Client: The target is a winged helix DNA-binding domain-containing protein from Actinomycetes. The site spans helices and adjoining loops and strands.

Target sequence: MIDGLDPLIHAPKRLAAMAILANSSSTSFKFLKDHLKLADSDLSKQMSALESAGYITASKEGLGRGSSTTFRMTSAGRRAYESHRNALRALLDPR

Starting nanobody: QVQLVESGGGMVQPGGSLRLSCAASGFTFSLNAMSWVRRAPGKGPEWVSTITAFSSYTSYAESVEGRFTISRDNAKNTLYLQMNSLKPEDTALYYCAKKSLLGIGNYSYYWGQGTQVTVSS

Predicted complex (target, then binder):
């Protein structure tokens, strides 16, 4: 593992999802799917990995097909994302 | 088949220390947040502490903050809880826990059989 980089956050789809969440208080499954142009199963897989790691929470509203899912970063997820972003920036932006 | 096996409990006097361990198997340990939960006699489960994947961050219930330290060894697939300055109210059956994903926003928990911690003079 490259020191300072979070290997779970560094995956392109998860990095993009975390970046979107960092700039909002919450976002919906539909918004992320449309913005990232992912199939339902692929986005579910990516968000489930982030949830399992403790970086996000998900909440559902409604039941069955009418349900919607909203995501938020946890405090730990935000700190992990910012730490990762800073480490990545140090590698990419020579001074 | 997720397996979580807690150990390290015992009887200790107030002010004492114990270190709990949880051996994990059946999943990729380093990719999962892990938690400690306890159940005191006659009470429901109480969340104690969580550590995120890759040991990025820890969090604690207010009642144990400053006294307990959660940690993990990803090479050994083992979760730890160092418990210091133990009090009688810490007496409980301690479980390590992992989310079981049933779908987005829909999950339950796996936990082991627990390890008993008893704090009394």
């Amino acid at each position: 593992m490259i020191d300072g980089l979070d290997p779970l956050i560094h995956a392109p789809k998860r990095l993009a999802a975390m970046a979107i969440l960092a700039n909002s208080s919450s976002t919906s499954f539909k918004f992320l799917k449309d913005h990232l142009k992912l199939a339902d199963s692929d986005l579910s897989k990516q968000m489930s990995a982030l949830e399992s790691a403790g970086y996000i929470t998900a909440s559902k509203e409604g039941l069955g097909r009418g349900s919607s899912t909203t995501f938020r970063m946890t405090s730990a997820g935000r700190r992990a994302y910012e730490s990762h972003r800073n480490a990545l920036r140090a590698l990419l932006d020579p001074r | 088949q997720v397996q979580l096996v807690e150990s390290g409990g015992g009887m200790v006097q107030p002010g004492g220390s114990l270190r709990l361990s949880c051996a994990a198997s059946g999943f990729t340990f380093s990719l999962n947040a892990m938690s400690w939960v306890r159940r005191a006699p006659g009470k429901g489960p109480e969340w104690v502490s969580t550590i995120t994947a890759f040991s990025s961050y820890t969090s604690y219930a207010e009642s144990v903050e400053g006294r307990f330290t959660i940690s993990r060894d990803n090479a050994k697939n083992t979760l730890y809880l160092q418990m210091n300055s133990l009090k009688p109210e810490d007496t409980a059956l301690y479980y390590c826990a992992k989310k079981s994903l049933l779908g987005i926003g829909n999950y339950s928990y796996y936990w082991g059989q627990g390890t008993q911690v008893t704090v009394s003079s």

Consultant: All structures and outcomes here come from computation, and none is a measurement. Numbering runs sequentially along each chain, without an antibody scheme.

Client: What about Gly105His in CDR3? The glycine only grazes target Glu51 and Ala58.

Consultant: It is predicted to impair binding severely compared with the start, leaving no reliable pose. The loop may need glycine's small size or flexibility.

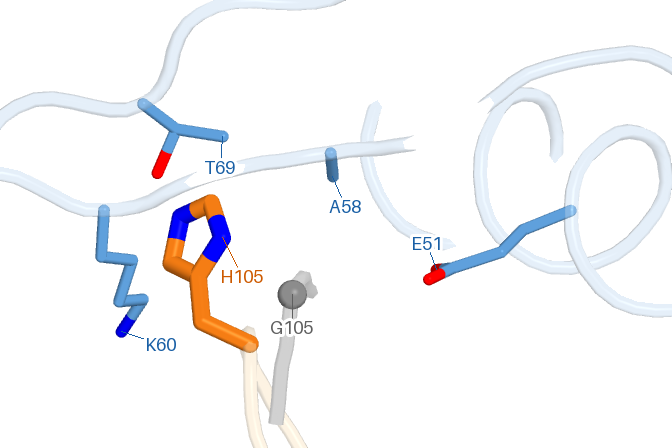
Gly105His overlaid on the earlier pose near target Glu51 and Ala58, with the old residue gray, the new orange and the target blue. These views use one predicted model apiece and draw its polar contacts as dashes; the description keeps to bonds found in a majority of the models.

Client: And Leu101His? This CDR3 leucine rests against target Ser48.

Consultant: Predicted binding is essentially unchanged, so the start remains the running best. Histidine meets target Glu51 and hydrogen-bonds to Ser52, perhaps an even trade.

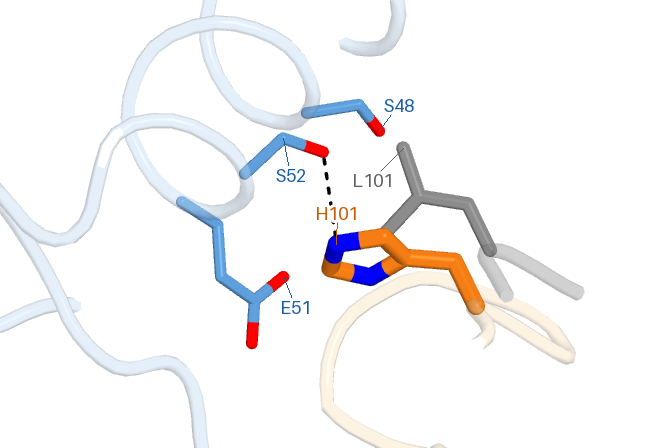
Leu101His beside target Ser48, Glu51 and Ser52.

Client: In CDR2, Tyr57 lies against target Ala76, Arg79 and Ala80. What does Tyr57Val do?

Consultant: It is predicted to improve binding and becomes the running best. Valine keeps those contacts, while binder Ser55 gains hydrogen bonds to target Asp6 and Tyr55 and touches Ala80. Removing the ring may let the loop settle closer.

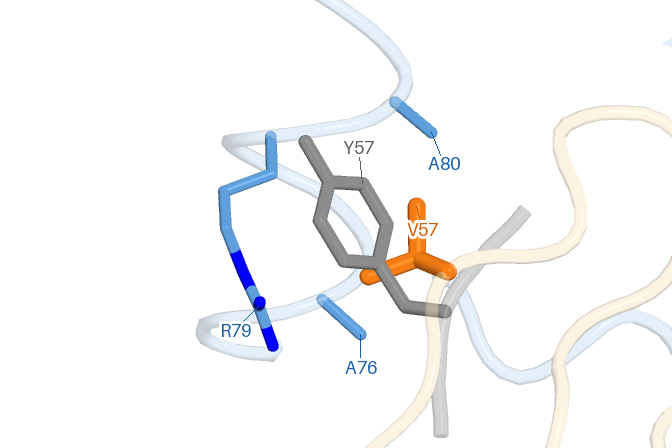
Tyr57Val facing target Ala76, Arg79 and Ala80.

Client: How about Ile104Tyr in CDR3? Isoleucine contacts target Ser44, Met47, Thr69 and Phe71.

Consultant: Modelled binding stays about level, and isoleucine is retained. Tyrosine lies against target Lys60 instead, and binder Leu101 loses target Ser52. The new contact may offset the losses.

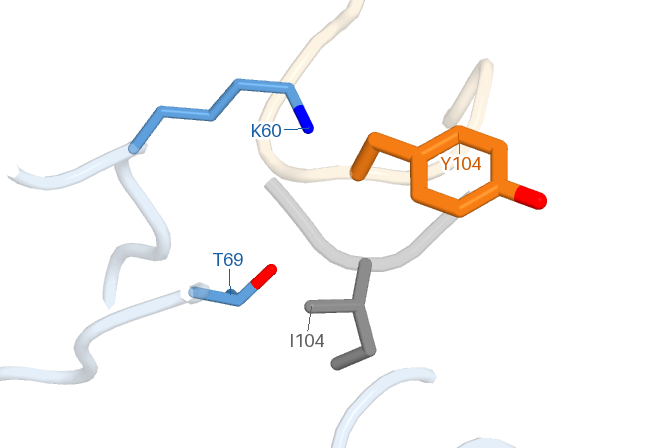
Ile104Tyr near target Lys60 and Thr69, with the old binder overlaid on the new pose.

Client: And Val57Met, where valine touches target Ala76, Arg79 and Ala80?

Consultant: This mutant is predicted to improve binding and takes over as the running best. Methionine has the same partners; its flexible, nonpolar chain probably fits that helix surface more closely.

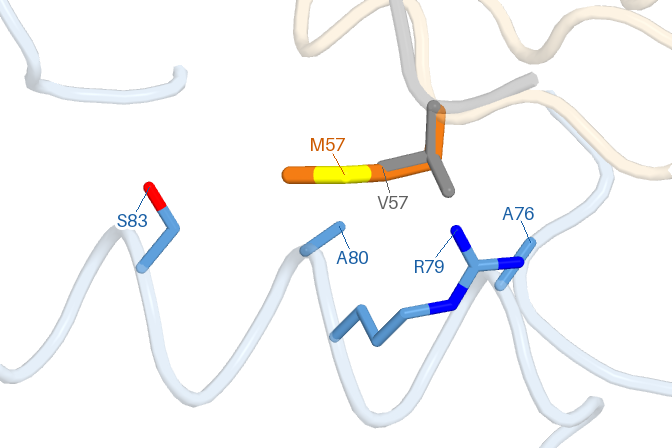
Val57Met beside target Ala76, Arg79 and Ala80.

Client: Binder Thr52 sits against the target loop at Gly54 and Tyr55. What of Thr52His?

Consultant: Expected binding falls sharply, and the nanobody cannot be placed with confidence. A ring probably needs more room than this loop allows.

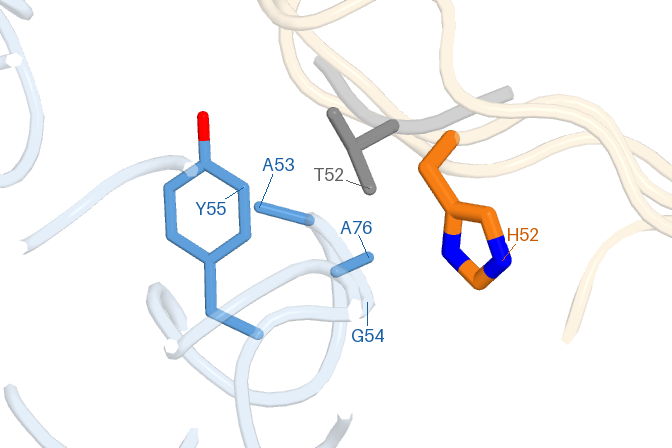
Thr52His near target Gly54 and Tyr55.

Client: What about Met57Trp? Methionine covers target Ala76, Arg79 and Ala80.

Consultant: Tryptophan is predicted to impair binding greatly, with no dependable pose. Together with tyrosine's showing, this suggests the patch disfavors bulky aromatics.

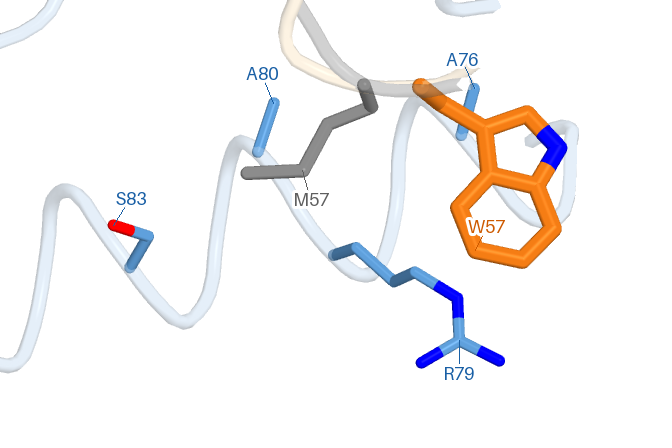
Met57Trp with target Ala76, Arg79 and Ala80.

Client: In CDR1, Ala33 shares a backbone hydrogen bond with target Ser52. How does Ala33Phe fare?

Consultant: Predicted binding is far weaker, and no convincing arrangement emerges. A phenyl ring could hold the two backbones apart.

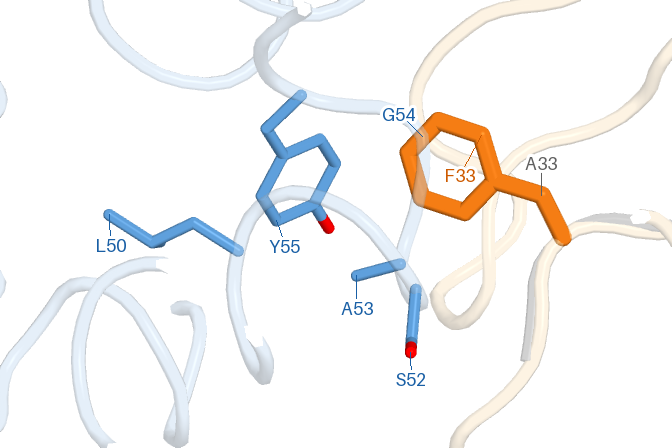
Ala33Phe overlaid on the earlier pose near target Ser52 and Ala53.

Client: Binder Ala53 touches the target's own Ala53, pairs backbones with it, and makes a backbone hydrogen bond to target Tyr55. What about Ala53Leu?

Consultant: That is predicted to impair binding heavily, leaving the pose uncertain. Leucine is probably too large where the chains approach so closely.

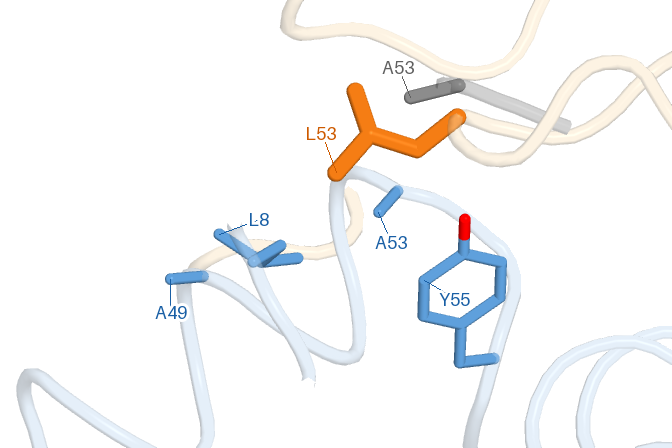
Ala53Leu overlaid on the earlier pose near target Ala53 and Tyr55.

Client: Suppose Asn32Tyr, Leu101His and Gly105Met come together. On the target, asparagine brushes Ser52, leucine contacts Ser48, Glu51 and Ser52, and glycine skims Glu51 and Ala58.

Consultant: The combination is predicted to impair binding. Tyrosine meets target Ser52, histidine hydrogen-bonds to Glu51, and binder Tyr107 also reaches that glutamate. Methionine takes target Thr69 and Phe71 from binder Ile104. That exchange may be costly, but no single substitution can be blamed.

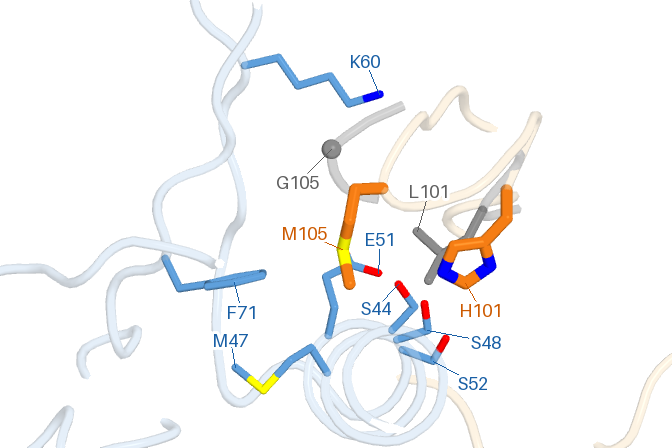
Gly105Met and Leu101His near target Glu51, Ser52 and Phe71.

Client: And Gly105Val alone, replacing that light touch on target Glu51 and Ala58?

Consultant: Computed binding weakens. Valine contacts target Ala58, Ser59 and Lys60, and binder Ile104 gains target Phe29, but binder Phe54 loses target Asp6. Accommodating a side chain here may shift the wider interface.

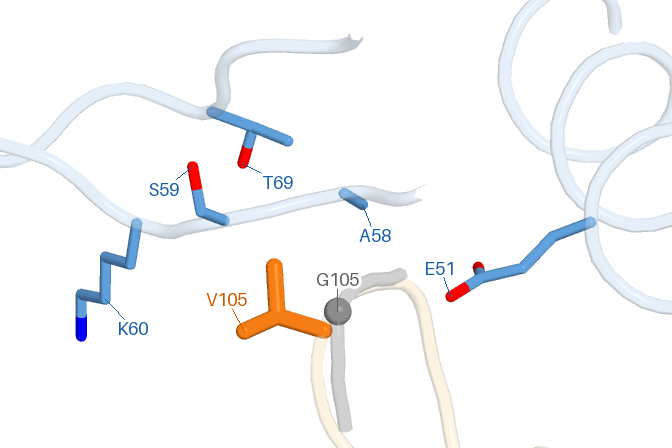
Gly105Val beside target Ala58, Ser59 and Lys60.

Client: Binder Phe54 leans on target Asp6, Pro7 and Leu8. What does Phe54Leu do?

Consultant: It is predicted to impair binding drastically, with no trustworthy placement. Leucine is also hydrophobic, so the ring's broad, flat face probably matters.

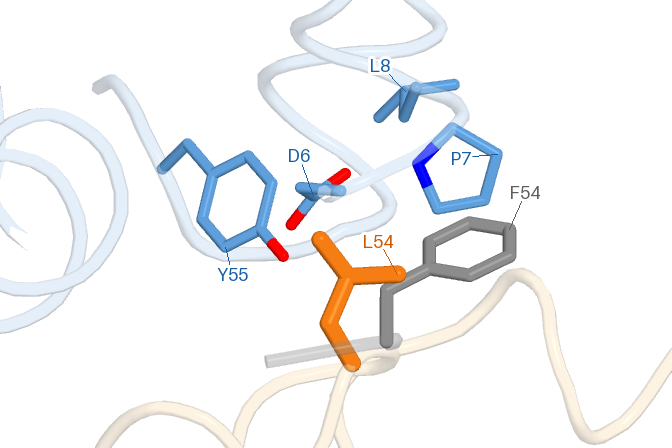
Phe54Leu overlaid on the earlier pose near target Asp6, Pro7 and Leu8.

Client: What about Met57Asp, at methionine's contact with target Ala76, Arg79 and Ala80?

Consultant: A large loss of binding is predicted, and the pose is unresolved. Despite the nearby arginine, burying a charge against two alanines is probably expensive.

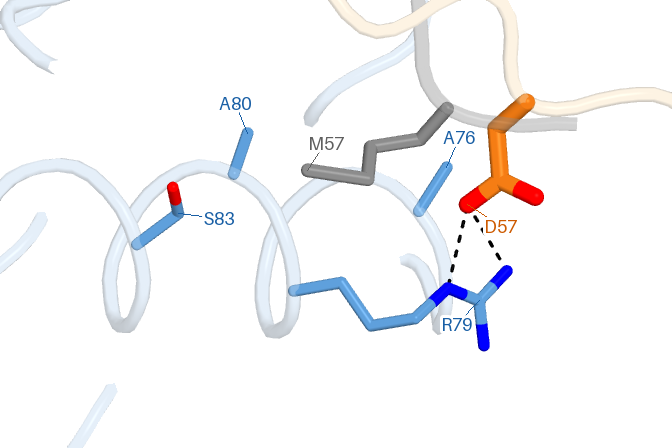
Met57Asp with target Ala76, Arg79 and Ala80.

Client: Consider Asn32His, Thr52Trp and Ala53Met together. On the target, asparagine grazes Ser52, threonine touches Gly54 and Tyr55, and alanine hydrogen-bonds to Ala53 and Tyr55.

Consultant: This mutant is predicted to impair binding severely and has no reliable pose. Crowding in CDR2 would fit the single substitutions there, though the three effects cannot be separated.

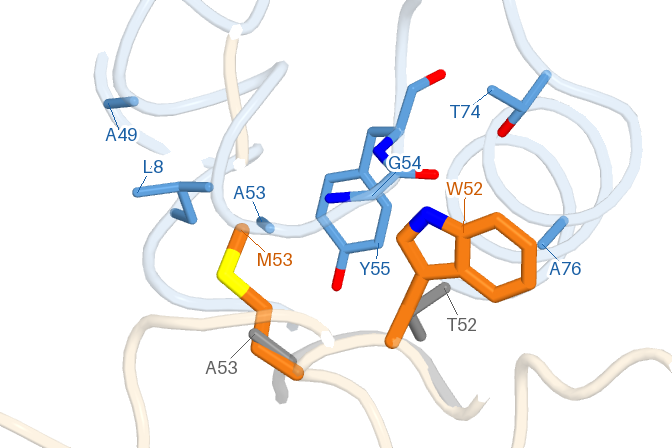
Thr52Trp and Ala53Met overlaid on the earlier pose near target Ala53, Gly54 and Tyr55.

Client: Binder Thr58 makes a backbone hydrogen bond to target Arg79. How about Thr58Val?

Consultant: Valine is predicted to impair binding. The hydrogen bond persists, so the contacts do not explain the result.

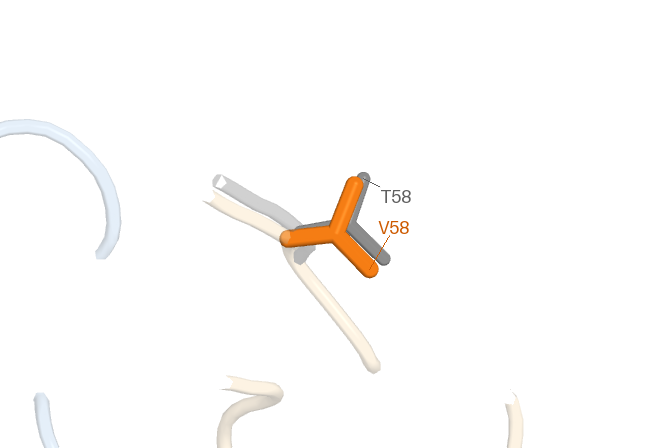
Thr58Val, with no target residue close enough to be drawn.

Client: And Ala53Phe, where alanine's backbone engages target Ala53 and Tyr55?

Consultant: Modelled binding drops steeply, without a credible pose. As with leucine, there appears to be too little space.

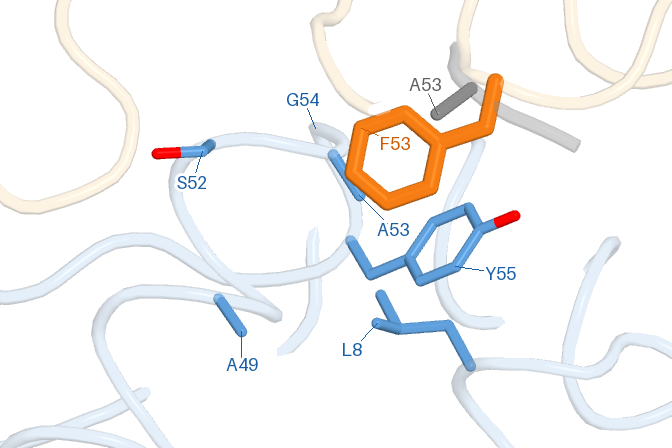
Ala53Phe overlaid on the earlier pose near target Leu8, Ala53 and Tyr55.

Client: What about Leu31Arg, Met57Val and Tyr107Arg together? On the target, leucine skims Ser52 and Ala53, methionine covers Ala76, Arg79 and Ala80, and tyrosine scarcely reaches Glu51.

Consultant: Together they are predicted to improve binding, replacing the Met57 mutant as the running best. Binder Arg107 forms a salt bridge with target Glu51, while Arg31 and Val57 keep their predecessors' contacts. Binder Phe54 trades target Asp6 for Ala53, and binder Ser55 and Ile104 lose target Ala80 and Ser44, respectively. The salt bridge is a plausible cause, especially as valine alone trails methionine, but neither arginine is assessed separately.

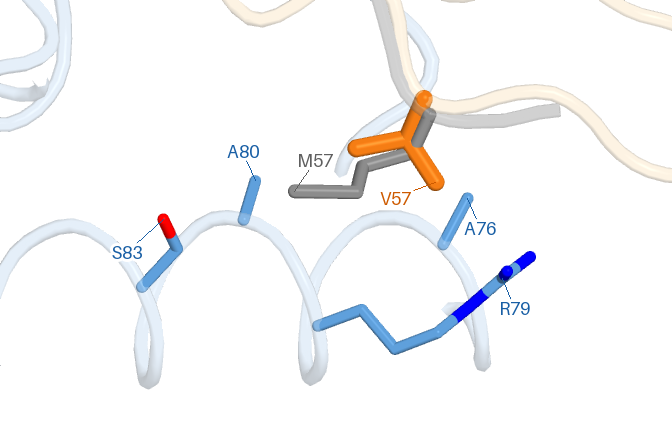
Met57Val beside target Ala76, Arg79 and Ala80.

Client: Binder Ser55 hydrogen-bonds to target Asp6 and has a backbone hydrogen bond with target Tyr55. What does Ser55Val do?

Consultant: It is predicted to impair binding greatly, leaving no dependable placement. Valine lacks the hydroxyl that probably secures the aspartate, and adds bulk.

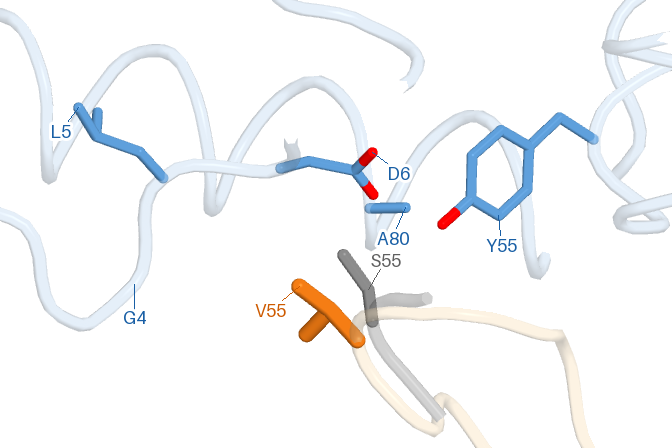
Ser55Val near target Asp6 and Tyr55.

Client: Which design ranks highest overall?

Consultant: The one carrying Leu31Arg, Tyr57Val and Tyr107Arg relative to the start. It is predicted to bind far better than the start, with moderate confidence in its interface.

Its sequence: QVQLVESGGGMVQPGGSLRLSCAASGFTFSRNAMSWVRRAPGKGPEWVSTITAFSSVTSYAESVEGRFTISRDNAKNTLYLQMNSLKPEDTALYYCAKKSLLGIGNRSYYWGQGTQVTVSS

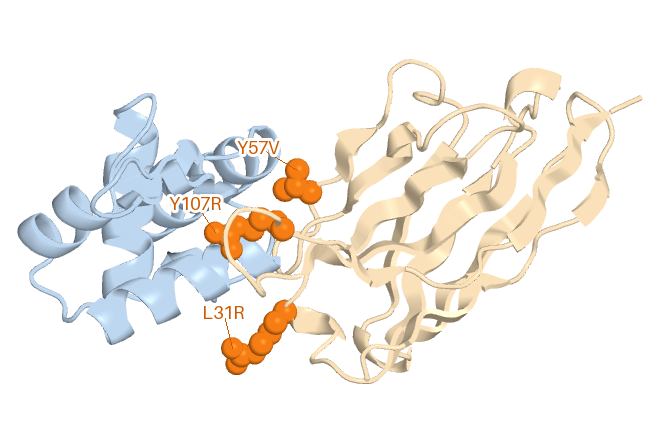
The final complex, with the target pale blue, the binder pale orange and side chains that differ from the start as orange spheres.

Client: What does this target want from a binder?

Consultant: The predictions favor a close fit around target residues 52 to 55, using small side chains at binder Ala33, Thr52 and Ala53. CDR2 carries much of the interface: aromatic Phe54 against target Pro7 and Leu8, Ser55's hydroxyl toward target Asp6, and Thr58 beside target Arg79. At binder position 57, they favor nonpolar methionine or valine against the target helix.

In CDR3, the favored design sets Lys99 and Arg107 against target Glu51 and keeps Gly105, while position 101 tolerates histidine and 104 tyrosine. The predictions argue against bulk at binder positions 33, 52, 53 and 105, aromatics or aspartate at 57, leucine at 54, and valine at 55 or 58.